Client: The target is the molybdopterin synthase sulfur carrier subunit from Bacteroidota: MKYGINLFGITKEIIGNTYIEIEMEDKTSAEQLLERLKNDYPKLKAIKSLLLAVNSEYAEKDLVIHFRDEIALIPPVSGG

The starting antibody Fv, with heavy (HC) and light (LC) chains each numbered sequentially, is: VH: QVQLQESGPGLVKPSETLSLTCTVSGFSIKGNWLHWVRQAPGKGLEWLGVILSFGNTTYNTPFTSRLTISVDTSKNQFSLKLSSVTAADTAVYYCARSVDAAFAHWGQGTLVTVSS VL: EIVLTQSPDFQSVTPKEKVTITCRASQSVNYALHWYQQKPDQSPKLLIKHADELQSGIPSRFSGSGSGTDFTLTINSLEAEDAATYYCQQSLMIQRTFGQGTKLEIK

Consultant: All the structures and binding effects discussed here are computed predictions, and none is a measurement.

Client: The first step is HC F54Y. What happens?

Consultant: Predicted binding is essentially unchanged, so the starting design remains the template, the best design so far. The change adds a hydroxyl to an aromatic ring in CDR-H2, but neither version is placed reliably enough on the target to compare contacts.

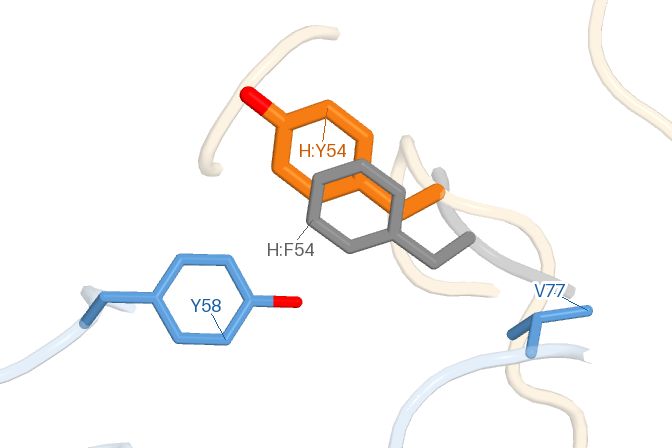
HC F54Y, with the old side chain in gray, the new one in orange, and target Tyr58 and Val77 in blue. The close-ups each come from a single predicted structure, whose polar contacts are dashed; a bond that most other predictions lack is treated as absent in the text.

Client: What about HC D100S with LC L92N?

Consultant: That is a predicted loss. CDR-H3 gives up a negative charge, and CDR-L3 trades a hydrophobic side chain for an amide. The binding geometry stays uncertain, so contacts offer no explanation.

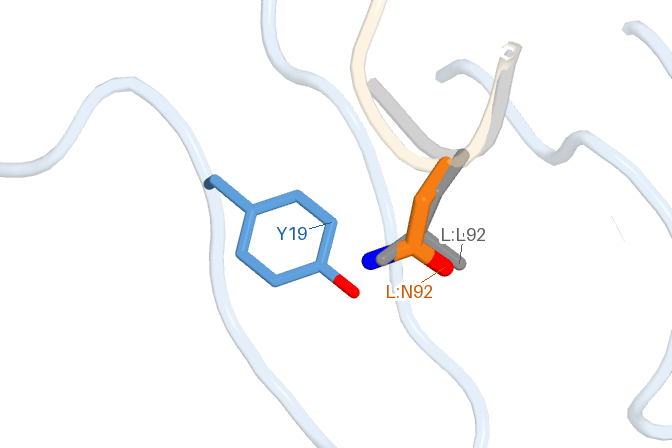
LC L92N, shown with target Tyr19.

Client: And HC G31N with LC L92F?

Consultant: The modelled interface deteriorates. A flexible CDR-H1 glycine becomes asparagine, and the CDR-L3 leucine becomes a bulkier aromatic. With two changes and no dependable placement, the cause stays open.

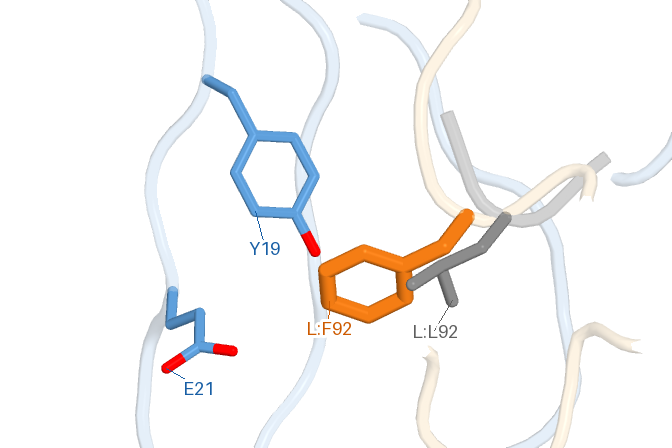
LC L92F, shown with target Tyr19 and Glu21.

Client: How does HC L52V fare alone?

Consultant: The prediction holds level, and the template stays. Valine shortens this CDR-H2 side chain while keeping it hydrophobic, and the antibody still has no settled position.

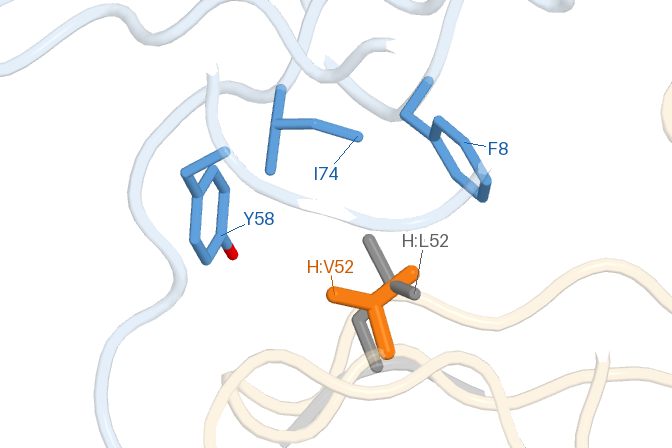
HC L52V, with target Phe8, Tyr58 and Ile74.

Client: Suppose CDR-H2 takes both HC L52I and HC N56I?

Consultant: The pair brings a predicted loss. One change moves a side-chain branch point, and the other removes an amide capable of hydrogen bonding. The structures are too uncertain to say what either does at the target.

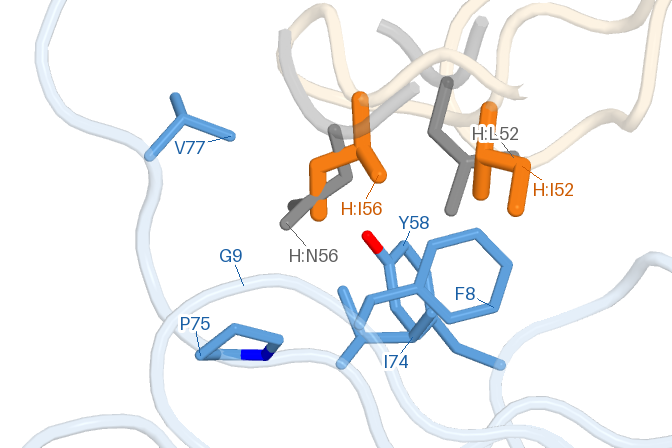
HC L52I and N56I, with target Phe8, Tyr58, Ile74 and Pro75 among the residues drawn.

Client: What does LC M93I do?

Consultant: The modelled interface improves, and this design becomes the template. With methionine there is no trustworthy arrangement; now there is one, with LC Ile93 in CDR-L3 resting against target Tyr19. Isoleucine is branched and less flexible, so it may give that ring a better-defined surface to meet.

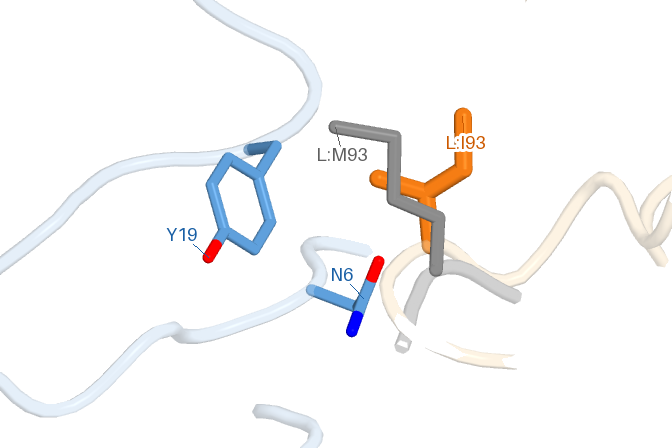
LC M93I, with target Asn6 and Tyr19.

Client: What follows from LC L92V and LC I93V together?

Consultant: A predicted loss, so neither is kept. In the template, both side chains lie against target Tyr19, and the backbone of LC Leu92 hydrogen-bonds to target Asn6. With two valines, the placement becomes uncertain again. The shorter side chains may not reach the ring as well, though their separate effects are unknown.

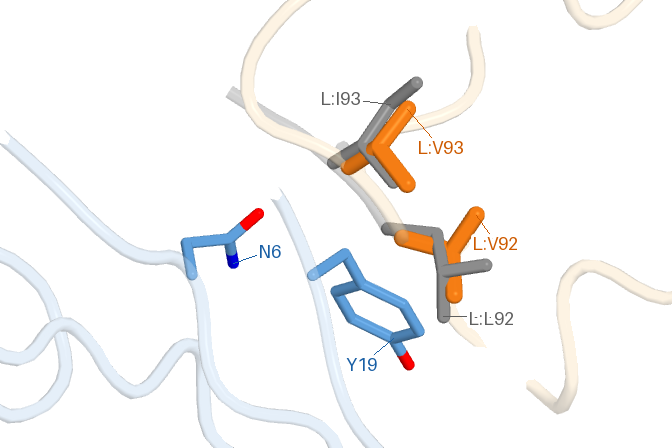
LC L92V and I93V, with target Asn6 and Tyr19.

Client: How about HC A101S with HC F103L, in CDR-H3?

Consultant: This step gives a predicted gain, and both changes enter the template. HC Ala101 simply touches target Glu70; serine keeps that contact and adds a hydrogen bond, as suits a hydroxyl beside a carboxylate. HC residue 103 makes no persistent target contact in either form, but it could influence the loop's shape, so the credit cannot be assigned.

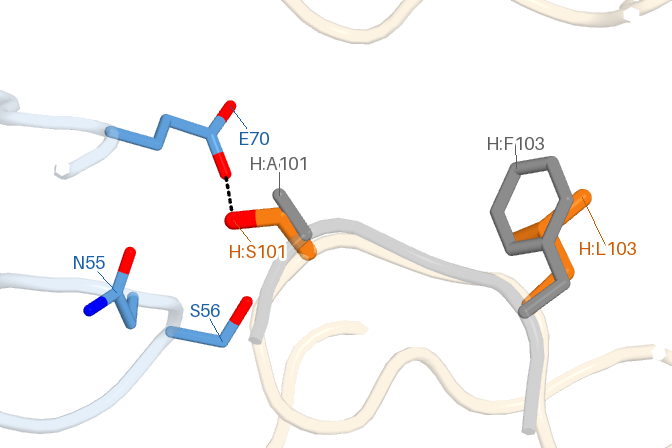
HC A101S and F103L, with target Asn55, Ser56 and Glu70.

Client: And HC L52V combined with HC S101A?

Consultant: The modelled interface comes out about even, leaving the template as it is. At HC position 52, valine keeps leucine's contact with target Phe8 but loses target Ile74. HC Ala101 still meets target Glu70, without the hydrogen bond. That cautions against crediting the previous gain to this bond alone.

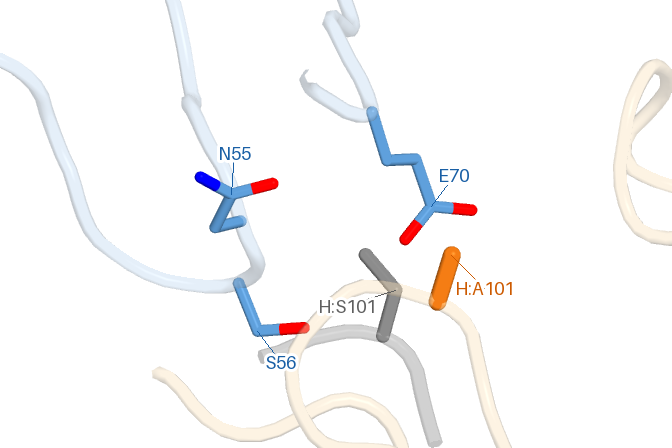
HC S101A, with target Asn55, Ser56 and Glu70.

Client: What is the result of HC G55P with LC L92F?

Consultant: A large predicted loss. In the template, HC Gly55 only grazes target Val77, while LC Leu92 engages target Asn6 and Tyr19. After the changes, the complex has no reliable arrangement. Proline may forbid a CDR-H2 backbone shape that glycine allows, or phenylalanine may fit poorly beside target Tyr19.

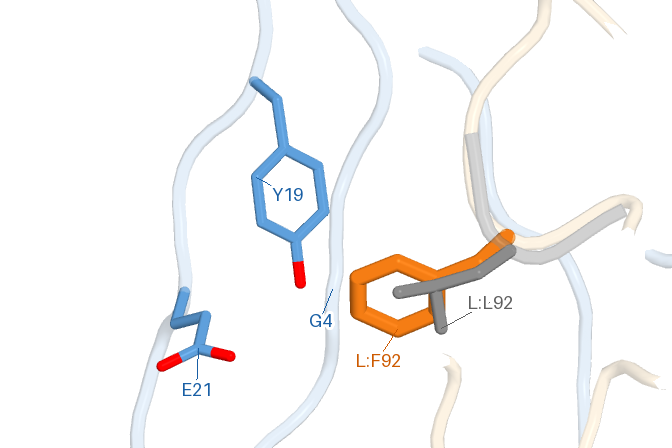
LC L92F, with target Gly4, Tyr19 and Glu21.

Client: What if HC L52V and HC F54Y come together?

Consultant: The modelled interface improves, and both are carried forward. HC Val52 retains target Phe8 and drops target Ile74. HC Phe54 leans on target Tyr58, whereas the new tyrosine just brushes target Val77. These thinner contacts do not explain the gain. Elsewhere, HC Ser101 acquires a backbone hydrogen bond to target Ser56, so a small shift in the overall fit may contribute.

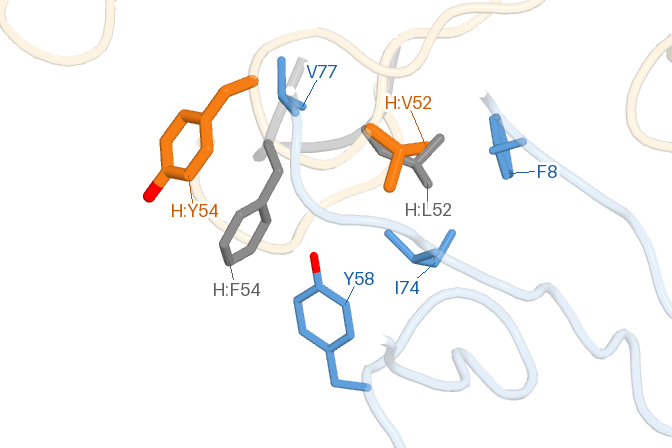
HC L52V and F54Y, with target Phe8, Tyr58, Ile74 and Val77.

Client: Where do HC W33M and HC V52M lead?

Consultant: The modelled interface deteriorates sharply, and the template stands. HC Trp33 in CDR-H1 spans target Phe8, Ser56, Glu70 and Ala72, while methionine reaches only Phe8 and Ser56. HC residue 52 also leaves target Phe8 for target Ala53 and Tyr58. A flexible chain probably replaces the broad indole ring poorly, although either change could be responsible.

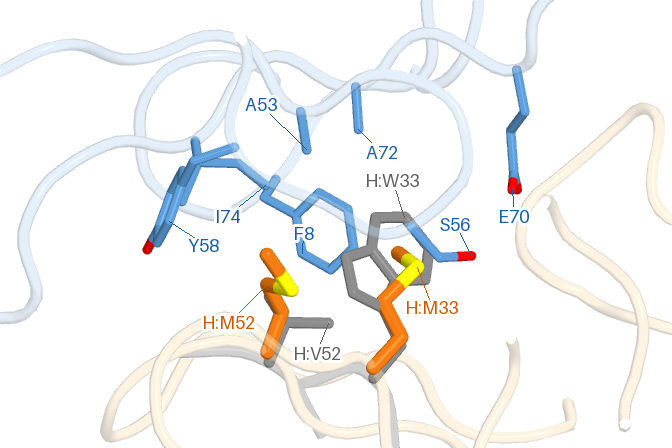
HC W33M and V52M, with target residues including Phe8, Ala53, Ser56, Tyr58, Glu70 and Ala72.

Client: Next come HC N32Q and HC S53P. How do they compare?

Consultant: They produce a large predicted gain and join the template. HC Ser53 hydrogen-bonds to target Tyr58; proline instead nestles against target Leu51 and Ile74. HC Tyr54 now contacts target Leu51 and hydrogen-bonds to the backbone of target Ser49, and HC Trp33 reaches target Ile74. Meanwhile, HC Ser98 loses a hydrogen bond to target Ser56.

Proline's rigid, nonpolar ring plausibly shapes CDR-H2 to suit this hydrophobic patch. HC residue 32 in CDR-H1 has no lasting target contact before or after, but an indirect contribution remains possible.

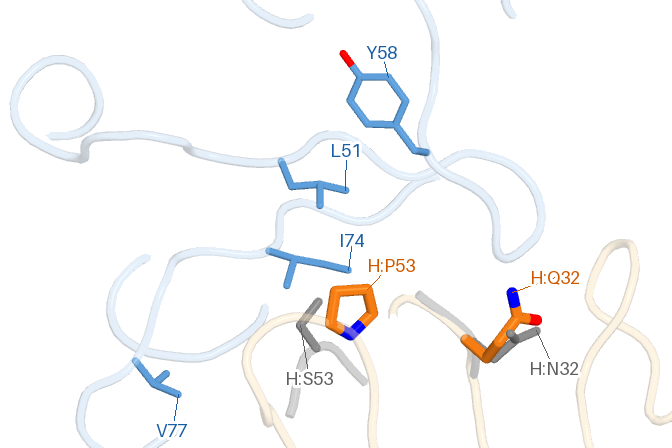
HC S53P and N32Q, with target Leu51, Tyr58, Ile74 and Val77.

Client: What about HC T58V with LC L92N?

Consultant: The predicted loss is large, and both are set aside. In CDR-H2, HC Val58 sits against target Phe8, which threonine only skims. LC Asn92 preserves the backbone hydrogen bond to target Asn6 but loses leucine's packing with target Tyr19, perhaps because a polar amide suits that ring less well. HC Asn56 also loses contact with target Ile74, and HC Ser101 loses its backbone bond to target Ser56, so the effects reach beyond the changed residues.

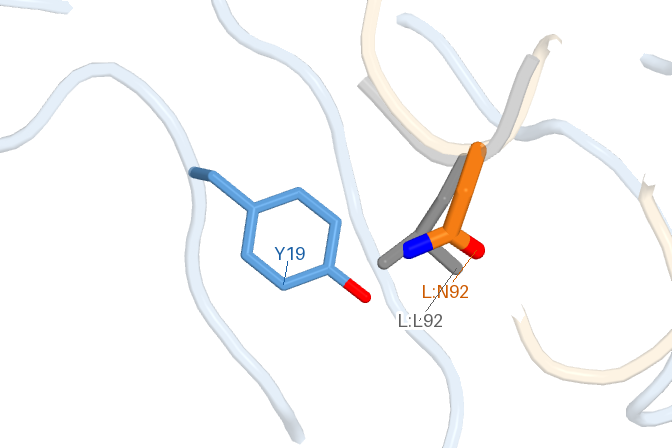
LC L92N, shown with target Tyr19.

Client: And HC S101G with LC R96K?

Consultant: Here the modelled interface deteriorates, so the template is retained. HC Ser101 hydrogen-bonds to target Asn55, Glu70 and, through its backbone, Ser56; glycine offers only a backbone bond to target Glu70. In CDR-L3, LC Lys96 maintains arginine's salt bridge to that same glutamate.

HC Trp33 exchanges target Phe8, Ser56 and Ile74 for target Ala53 and Asn55, and HC Ser98 gains a backbone bond to target Asn55. This suggests a less favorable seating despite the conserved charge, which either change might cause.

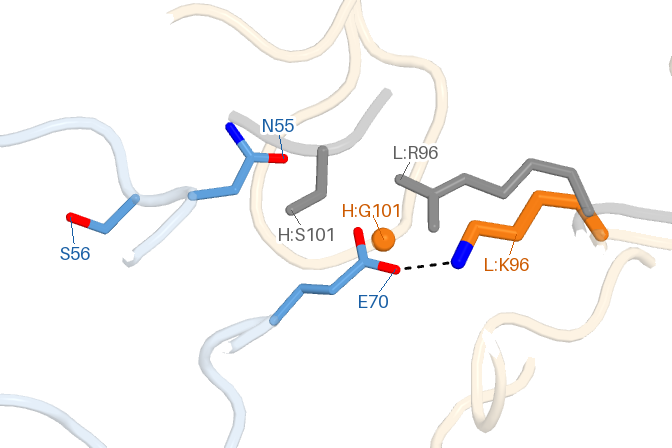
HC S101G and LC R96K, with target Asn55, Ser56 and Glu70.

Client: Which design is best overall?

Consultant: The one carrying HC N32Q, L52V, S53P, F54Y, A101S and F103L, plus LC M93I. It shows a large predicted gain over the start, with a confidently modelled interface. Its sequence is: VH: QVQLQESGPGLVKPSETLSLTCTVSGFSIKGQWLHWVRQAPGKGLEWLGVIVPYGNTTYNTPFTSRLTISVDTSKNQFSLKLSSVTAADTAVYYCARSVDSALAHWGQGTLVTVSS VL: EIVLTQSPDFQSVTPKEKVTITCRASQSVNYALHWYQQKPDQSPKLLIKHADELQSGIPSRFSGSGSGTDFTLTINSLEAEDAATYYCQQSLIIQRTFGQGTKLEIK

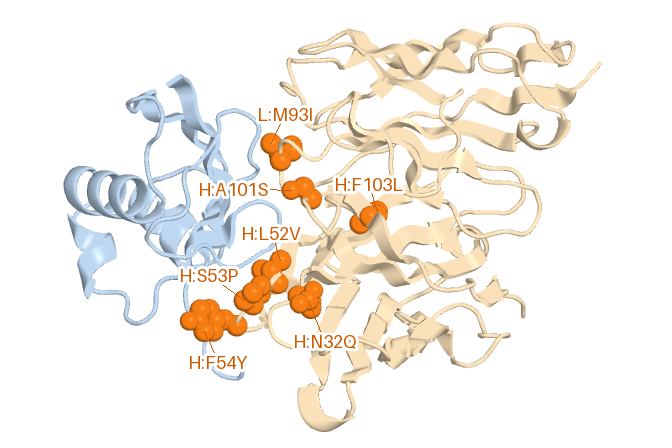
The whole final complex, with the target in pale blue, the binder in pale orange, and side chains that differ from the start as orange spheres.

Client: What does this target want from a binder?

Consultant: The predictions favor nonpolar cover over target Phe8, Leu51 and Ile74: a broad aromatic at HC Trp33, and compact side chains at HC Val52 and Pro53. Beside them, HC Tyr54 and Asn56 combine packing with hydrogen bonds to the target backbone at Ser49 and Pro75, respectively.

They also favor branched hydrophobic residues in CDR-L3. LC Leu92 and Ile93 cover target Tyr19, LC Ile94 meets target Phe8, and the loop's backbone bonds to target Asn6. Polar sites take complementary partners: the small hydroxyl of HC Ser101 for target Asn55 and Glu70, positive LC Arg96 for target Glu70, and negative LC Asp52 for target Arg68, with aromatic LC Tyr31 against target Phe67 and Arg68.

The predictions argue against replacing LC Leu92 with asparagine, valine or phenylalanine, putting methionines at HC 33 and 52, placing proline at HC 55, or pairing HC S101G with LC R96K. These warnings all come from paired changes, so they are tentative for any one residue; only LC M93I shows a predicted gain in isolation.